Engineer: The target is an LmbE family N-acetylglucosaminyl deacetylase from Pseudomonadaceae.

Target sequence: MKFEDFGRSGAPLHAWKSSSRLASLPAVSCDELVPPHARAVVLAPHPDDEILGSGGILQLLARRKRSLMLISVTNGSASHPDSTHWTSERLGIIRPQESAEALRRLGLYMNGLQWIHGGFPDNRVGDQLVDLKRFLRTYLRPTDVIFTPWRDDGHADHEAVADAALAVGREIGAAVYEVPIWAWNWASPEDPRIPWARAHKIHLDRWTQARKRHAIQAFASQLTPDPVNGRAPPLNPATLERLQQAFEVVFL

Starting minibinder: MTVTVKRVSLGRDYLLVQIEVREPDGRRHGFAALDEVPPGADRVTVEVPTHNGDRVRVTFELR

Predicted complex (target, then binder):
Amino acid sequence: MKFEDFGRSGAPLHAWKSSSRLASLPAVSCDELVPPHARAVVLAPHPDDEILGSGGILQLLARRKRSLMLISVTNGSASHPDSTHWTSERLGIIRPQESAEALRRLGLYMNGLQWIHGGFPDNRVGDQLVDLKRFLRTYLRPTDVIFTPWRDDGHADHEAVADAALAVGREIGAAVYEVPIWAWNWASPEDPRIPWARAHKIHLDRWTQARKRHAIQAFASQLTPDPVNGRAPPLNPATLERLQQAFEVVFL
Amino acid sequence: MTVTVKRVSLGRDYLLVQIEVREPDGRRHGFAALDEVPPGADRVTVEVPTHNGDRVRVTFELR
Repeated sequence: MKFEDFGRSGAPLHAWKSSSRLASLPAVSCDELVPPHARAVVLAPHPDDEILGSGGILQLLARRKRSLMLISVTNGSASHPDSTHWTSERLGIIRPQESAEALRRLGLYMNGLQWIHGGFPDNRVGDQLVDLKRFLRTYLRPTDVIFTPWRDDGHADHEAVADAALAVGREIGAAVYEVPIWAWNWASPEDPRIPWARAHKIHLDRWTQARKRHAIQAFASQLTPDPVNGRAPPLNPATLERLQQAFEVVFL
Repeated sequence: MTVTVKRVSLGRDYLLVQIEVREPDGRRHGFAALDEVPPGADRVTVEVPTHNGDRVRVTFELR
């Protein structure tokens, strides 16, 4: 867990809740972001990112009958380095299944979701940026509204996906919005990298929040200690509290 | 165009189907679909939506 633990000390939830920066953010609705005839495209570097950052957004868009595409860039197979239980082969099978169960818990297992699998190598997405852009050009359209991880999210794969999405979106004229996901591990309200001027809240009703919480629990491999070596789970409980607020954040 | 079933995963009450579509020009596309499995079903057909708005129908015998 060295790279996840080193130098990280995101602000506790109560500091975020008391922050005037977060409290004063303007709200935006999914109807405003994704017009009725547009398709929403969510880019997930790893299984869980689509739920952690966009699990509320996905539910709201589905209720409004928007066309949805989920692009899973990797299968998340490198989340447990050196584990004899969670081998990369086992994780490559299990993590997409956990995403499927999470999507079912959100009510998204039906005919309205296009689900694309990229098969890019976990932790090495940036090594294939040219191939990633070509891959995105195959699926993205000028009329799409693309939700990508934030370009400064703090995970190399997230930043590579963001870079590719922003480049392709600019090329084709599609709207690209950025979602902080791993930033909730390390960020504080005062971090100068946070683009507060672009930040908006998407409010989630209690039912949407409850379904998101339930969907997060599908990621057993990411939530429980390694059963063999006892290492802490990849998903930090404190970060999960920050990700389960009554809204999701997007940078427009 | 060639369709290959890459993986079928059976959950408690659902089926996850992952396919690969290979175009004549060599491009490959991975798609997935999630659908309910009726209790006691011996056979399930899953429609897998593709990027072109087409649907690939895949039928599985369950045991």

Analyst: Every structure and binding outcome here is computed, and none is measured.

Engineer: The starting binder is our template, and it has no reliable pose to assign contacts from. How does p.Glu36Asp, in its third strand, alter the interaction?

Analyst: The predicted interaction is diminished, so the template stays. Aspartate keeps the charge on a shorter side chain, but this design has no reliable pose either, leaving the drop unexplained.

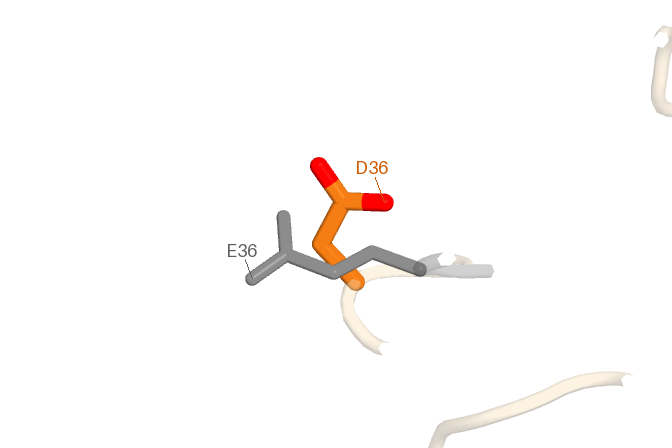
The p.Glu36Asp site, with the old binder laid onto the new pose, the old side chain gray, the new one orange and no target residue (blue in other close-ups) near enough to draw. The close-ups each come from a single predicted structure, whose polar contacts are dashed; the text goes by what most predictions agree on, which may be fewer bonds.

Engineer: Binder His51 sits in a loop, also without known partners. Would p.His51Ile lose grip on the target?

Analyst: Yes, its modelled grip loosens, and we keep the template. A polar ring becomes a branched hydrocarbon, but the placement is still too uncertain to say why that hurts.

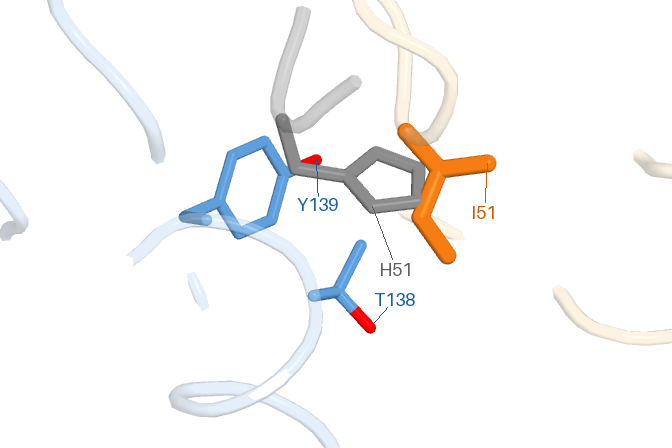
The p.His51Ile site by target Thr138 and Tyr139, with the old binder laid onto the new pose.

Engineer: Binder Leu16 and Ala32, in the second and third strands, have no assignable contacts. What does p.Leu16Met/p.Ala32Ser do to binding?

Analyst: It greatly strengthens predicted binding and becomes the template. A definite pose emerges, with Met16 against target Ala100 and Trp115. Ser32 pairs backbone to backbone with Trp115, rests against both it and target His117, and hydrogen-bonds to His117. Flexible methionine may fit between the target's helix and strand while serine secures the strand pairing, though neither mutation can be credited alone.

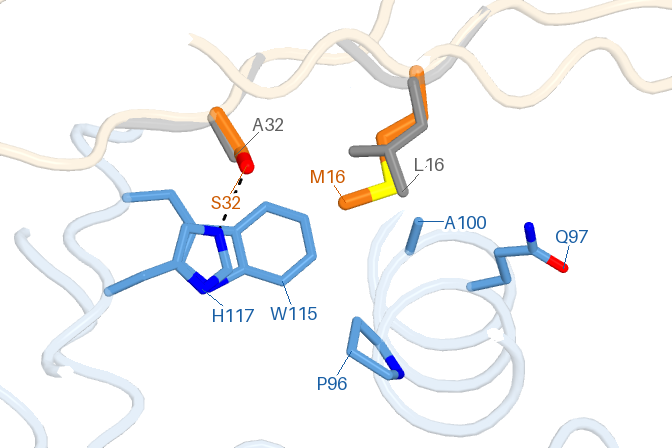
The p.Leu16Met/p.Ala32Ser sites with target Pro96, Gln97, Ala100, Trp115 and His117.

Engineer: Binder Asp13, in a loop, forms a salt bridge with target Arg104, and Pro49, in the fourth strand, grazes target Leu113 and Gln114. Is p.Asp13Asn/p.Pro49Ser a worse binder than the template?

Analyst: Yes, it is predicted to bind far worse and is set aside. The pose becomes unreliable. Neutral asparagine cannot make a salt bridge, and serine lacks proline's rigidity, so either could be responsible.

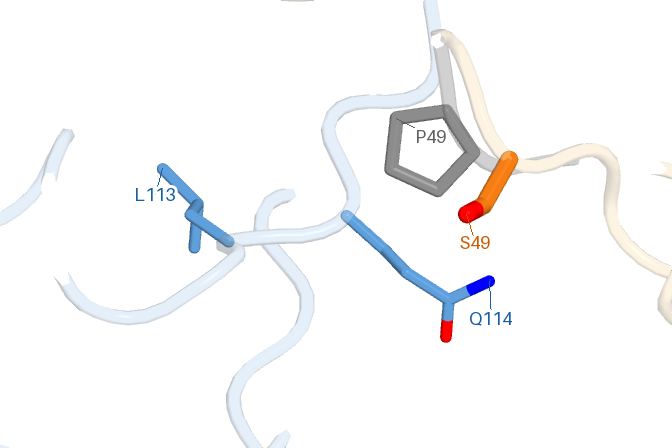
The p.Pro49Ser site with target Leu113 and Gln114.

Engineer: In the binder's third strand, Arg28 brushes target Tyr139, and Ser32 bonds to target Trp115 and His117. Would you expect p.Arg28Leu/p.Ser32Gly to destabilise the complex?

Analyst: Yes, the complex is likely much less stable, with no dependable pose, and the template stands. Glycine removes the hydroxyl and loosens a pairing strand. That seems the likelier cause, although the leucine may contribute.

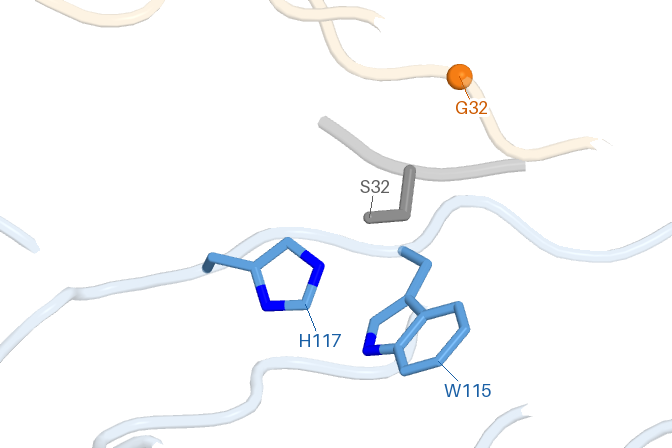
The p.Ser32Gly site by target Trp115 and His117, with the variant laid onto the earlier pose.

Engineer: Binder Gly30, in that same strand, makes a backbone hydrogen bond with the backbone of target His117. What happens to binding with p.Gly30Ala?

Analyst: It likely goes up, and Ala30 joins the template. The same bond remains and no new contact appears. Alanine restricts the backbone more than glycine, so it may hold the strand ready for pairing.

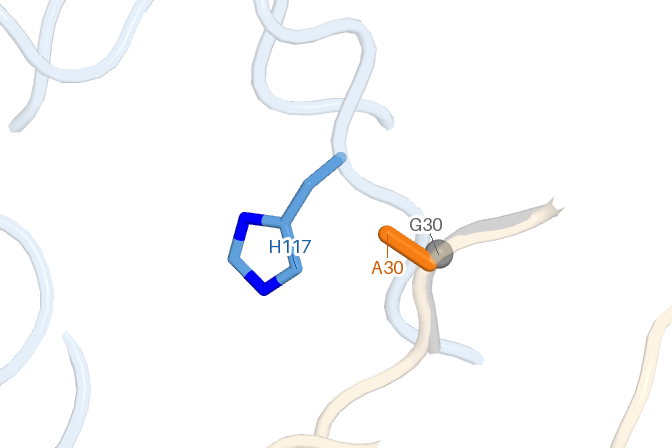
The p.Gly30Ala site with target His117.

Engineer: Binder Arg28 only skims target Tyr139, while Leu34, further along the strand, lies against Ala100 and Arg104 of the target's helix. How does p.Arg28Tyr/p.Leu34Ala alter the interaction?

Analyst: The computed interaction is diminished, so neither is kept. Tyr28 still only skims Tyr139, and Ala34 scarcely reaches target Ala100 and Met110. Binder Met16 picks up target Pro96, but that probably cannot replace the nonpolar bulk lost at position 34.

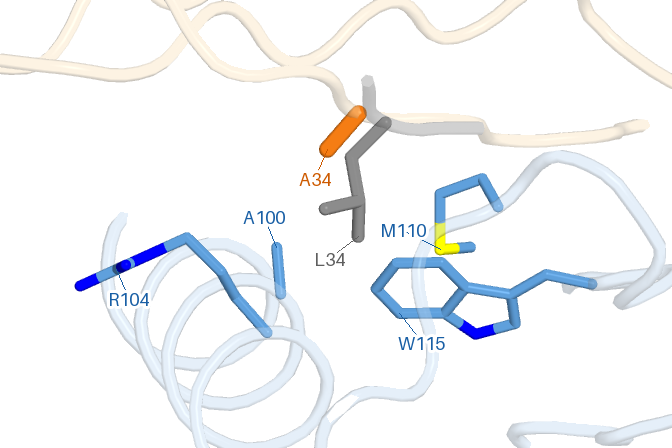
The p.Leu34Ala site with target Ala100, Arg104, Met110 and Trp115.

Engineer: Binder His29 rests on target Tyr139 and hydrogen-bonds to it, and Ala30 pairs with target His117. Would p.His29Arg/p.Ala30Ser lose grip?

Analyst: Yes, its predicted grip loosens sharply, and the template is unchanged. No trustworthy pose remains. Long, charged arginine may not reproduce histidine's fit against tyrosine, or serine's hydroxyl may be unwelcome beside the paired strands.

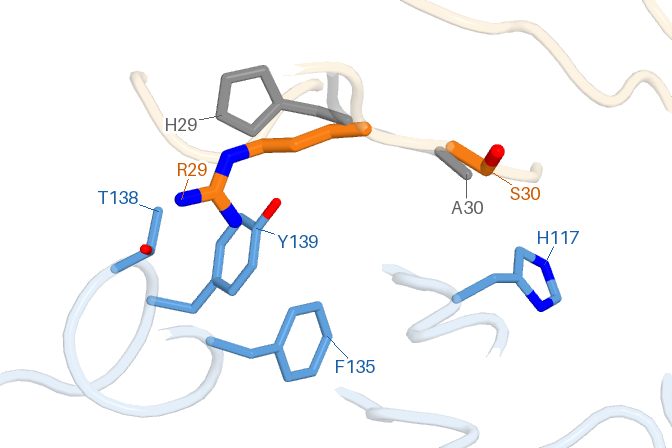
The p.His29Arg/p.Ala30Ser sites by target His117, Phe135, Thr138 and Tyr139, with the variant laid onto the earlier pose.

Engineer: Binder Glu36 now touches and hydrogen-bonds to Tyr109 in a target loop. Glu47, in the binder's fourth strand, has no lasting partner. What does p.Glu36Trp/p.Glu47Tyr do?

Analyst: It greatly weakens modelled binding, leaves the pose uncertain and is dropped. Both acids become bulky aromatics. Tryptophan probably cannot preserve the bond to Tyr109, though an effect of Tyr47 is also possible.

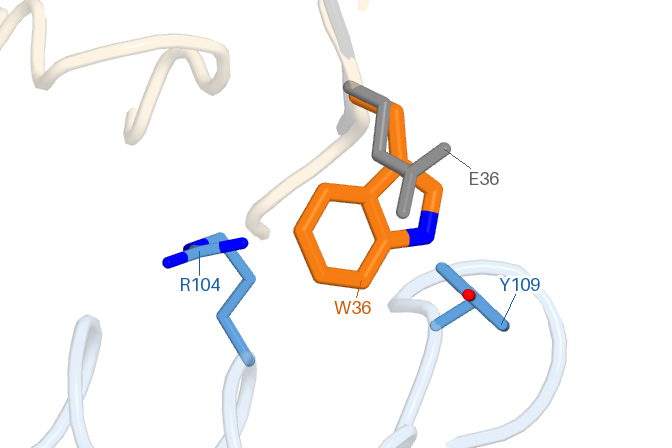
The p.Glu36Trp site by target Arg104 and Tyr109, with the variant laid onto the earlier pose.

Engineer: Binder Leu34 contacts target Ala100 and Arg104, and Thr50, in the fourth strand, has a backbone hydrogen bond to target Gln114. Is p.Leu34Lys/p.Thr50Val a worse binder than the template?

Analyst: Yes, far worse in the prediction, so it is not kept. There is no settled pose. Lysine would bring a positive charge into a largely nonpolar patch beside Arg104, a plausible cause, although Thr50 loses its hydroxyl too.

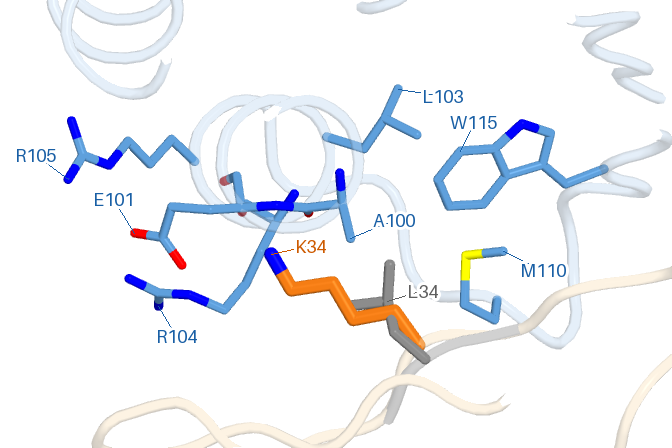
The p.Leu34Lys site by target Ala100, Leu103, Arg104 and Trp115, with the variant laid onto the earlier pose.

Engineer: Starting again from Leu34 against target Ala100 and Arg104, would you expect p.Leu34Ile to destabilise the complex?

Analyst: No, stability likely stays about the same, and the template retains leucine. Ile34 nestles against target Ala100, Leu103, Tyr109 and Trp115, and binder Met16 reaches target Pro96. The patch seems to accept either hydrocarbon shape, and a longer list of partners need not mean tighter predicted binding.

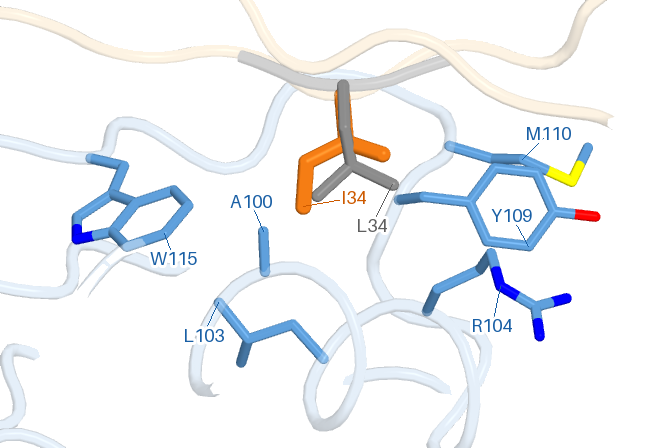
The p.Leu34Ile site with target Ala100, Leu103, Arg104, Tyr109, Met110 and Trp115.

Engineer: Binder Leu34 sits on that helix patch, while neighboring Asp35 has no consistent target contact. What happens to binding with p.Leu34Lys/p.Asp35Glu?

Analyst: It likely falls steeply, with no credible pose, and the template holds. Lys34 has now fared badly alongside different companion mutations, this one conservative. That strengthens the inference that the patch rejects a positive charge.

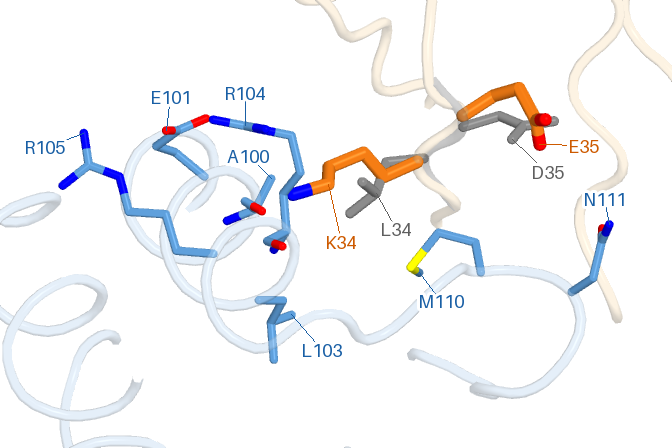
The p.Leu34Lys/p.Asp35Glu sites by target Ala100, Leu103, Arg104 and Met110, with the variant laid onto the earlier pose.

Engineer: Binder Thr50 has its backbone hydrogen bond to target Gln114. How does p.Thr50Asp alter the interaction?

Analyst: The predicted interaction is diminished, so threonine stays. Asp50 loses the bond and only grazes Gln114, although binder Pro49 settles onto that residue and Met16 onto target Pro96. Aspartate suits strands less well than threonine and may shift the local geometry.

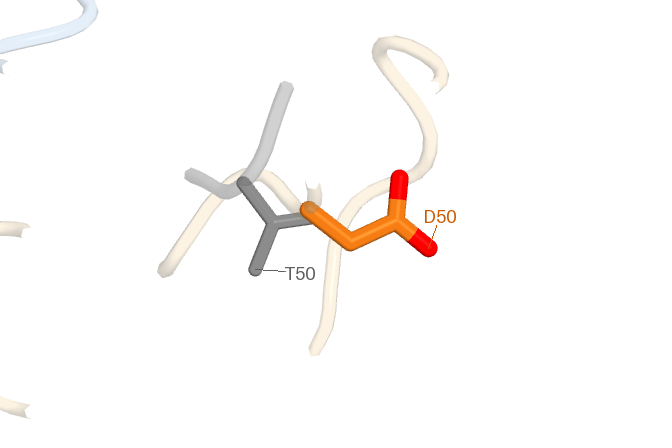
The p.Thr50Asp site, with no target residue near enough to draw.

Engineer: Binder Asp13 forms its salt bridge with target Arg104, and Gln18, in the second strand, touches and hydrogen-bonds to target His117. Would p.Asp13Glu/p.Gln18Glu lose grip?

Analyst: Yes, its computed grip loosens, and we pass it over. Glu13 makes only glancing contact with Arg104, and Glu18 touches His117 without the hydrogen bond. Binder Arg7 also leaves target Ile93. The salt bridge seems to depend on length as well as charge, and glutamate lacks glutamine's hydrogen-bond donor. Either could explain the drop.

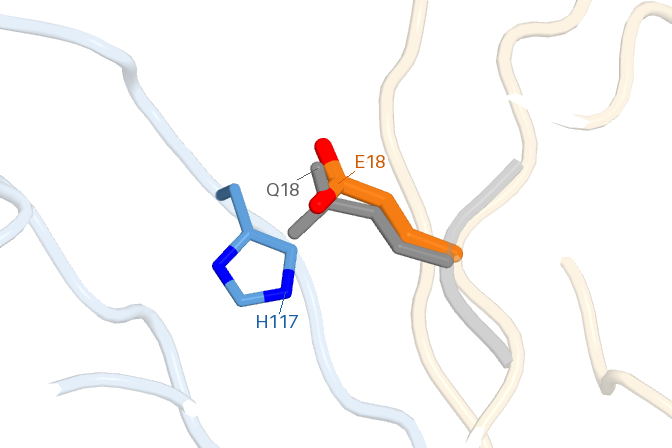
The p.Gln18Glu site with target His117.

Engineer: Binder Phe31, in the third strand, lies on target Ile116, and Asp54, in the fifth, has no regular partner. What does p.Phe31Tyr/p.Asp54Arg do?

Analyst: It strengthens predicted binding, and both mutations enter the template. Tyr31 still lies on Ile116, Arg54 remains without a steady partner, and binder Met16 gains target Pro96. That contact has also appeared in designs that fared worse, so the contacts do not explain the gain. The added hydroxyl or the charge reversal could be behind it.

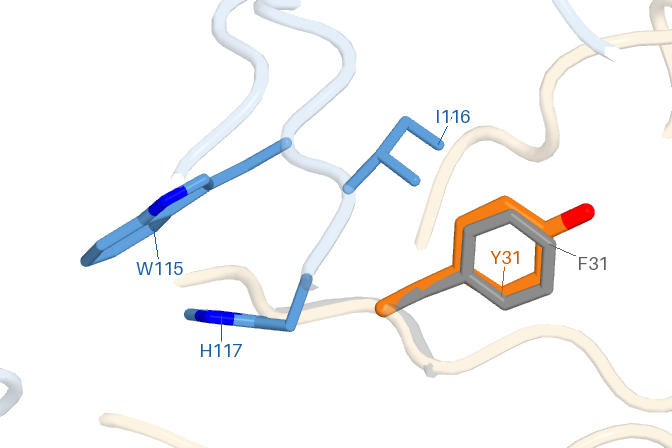
The p.Phe31Tyr site with target Trp115, Ile116 and His117.

Engineer: Binder Thr50 bonds to target Gln114, while Asn52, in the following loop, makes no lasting contact. Is p.Thr50Asp/p.Asn52Pro a worse binder than the new template?

Analyst: Yes, it is predicted to bind much worse and is discarded. Asp50 merely brushes target Gln114 and Arg141, Pro52 finds no steady partner, and binder His51 loses a backbone hydrogen bond to Arg141. Proline may distort the loop, compounding the cost of aspartate.

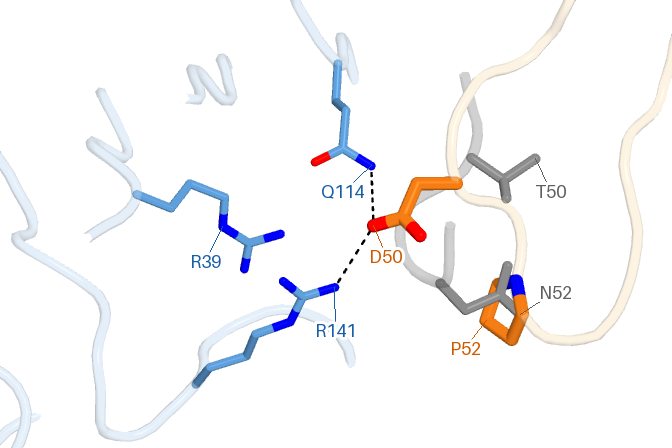
The p.Thr50Asp/p.Asn52Pro sites with target Arg39, Gln114 and Arg141.

Engineer: Binder Arg12, in a loop, has no consistent target contact, and Tyr31 rests on target Ile116. Would you expect p.Arg12Glu/p.Tyr31Phe to destabilise the complex?

Analyst: Yes, the complex is likely destabilised, so the template stays. Glu12 has no steady partner either and Phe31 keeps Ile116, but the bond from binder His51 to target Arg141 disappears. Tyrosine may help indirectly, though the charge reversal clouds that reading.

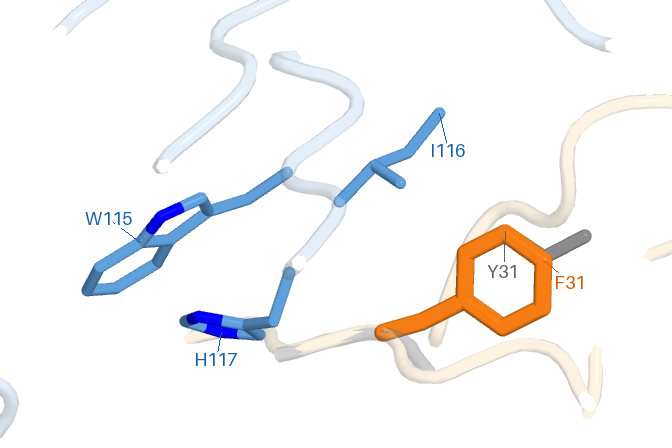
The p.Tyr31Phe site with target Trp115, Ile116 and His117.

Engineer: With binder Tyr31 on target Ile116 and Thr50 bonded to target Gln114, what happens to binding with p.Tyr31Phe/p.Thr50Asp?

Analyst: It likely drops a long way, and neither mutation is retained. Phe31 keeps Ile116, but Asp50 has no stable contact. Binder Ser9 no longer rests on target Gln97, and His51 loses its bond to target Arg141. The fall exceeds that from p.Thr50Asp alone, which hints that tyrosine matters, although the templates differ.

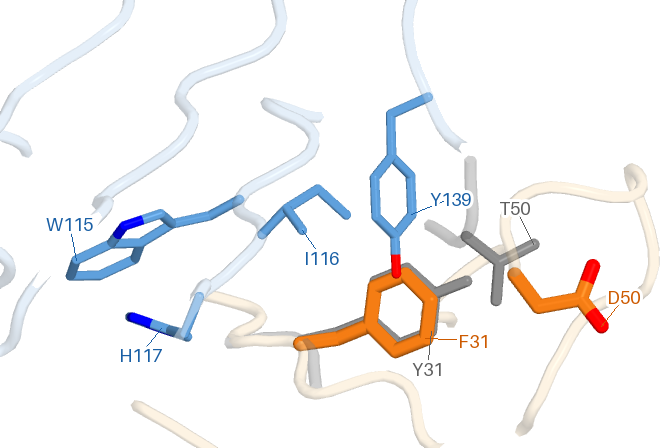
The p.Tyr31Phe/p.Thr50Asp sites with target Trp115, Ile116, His117 and Tyr139.

Engineer: Which design is best overall?

Analyst: The template carrying p.Leu16Met/p.Gly30Ala/p.Phe31Tyr/p.Ala32Ser/p.Asp54Arg. It has a confidently modelled interface and is predicted to bind far better than the start.

Its sequence is: MTVTVKRVSLGRDYLMVQIEVREPDGRRHAYSALDEVPPGADRVTVEVPTHNGRRVRVTFELR

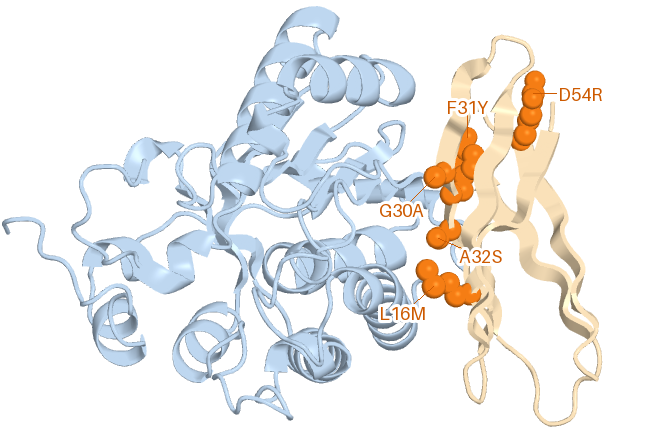
The whole final complex, with the target pale blue, the binder pale orange and side chains that differ from the start as orange spheres.

Engineer: What does this target want from a binder?

Analyst: The predictions favor a strand that pairs with the backbone of target Trp115 and His117. On the binder, that means alanine rather than glycine at 30, an aromatic at 31, probably tyrosine, over target Ile116, and a small hydrogen-bonding serine at 32.

Beside that strand, they favor nonpolar bulk: binder Met16 against target Pro96, Gln97, Ala100 and Trp115, and leucine or isoleucine at 34 near target Tyr109 and Trp115. Binder Arg7, Ser9 and Tyr14 cover more of the target's helix, at Ile93, Gln97 and Glu101 respectively, though they are never varied.

Around the rim, they favor well-fitted polar groups. Binder Asp13 meets target Arg104, His29 meets Tyr139, Glu36 meets Tyr109, and Thr50 and His51 make backbone hydrogen bonds with Gln114 and Arg141.

The clearest things to avoid are aspartate at binder position 50 and lysine at 34. On the weaker evidence of paired mutations, the predictions also disfavor glycine at 32, alanine at 34, arginine at 29, serine at 30, tryptophan at 36, proline at 52, and neutralising or lengthening Asp13.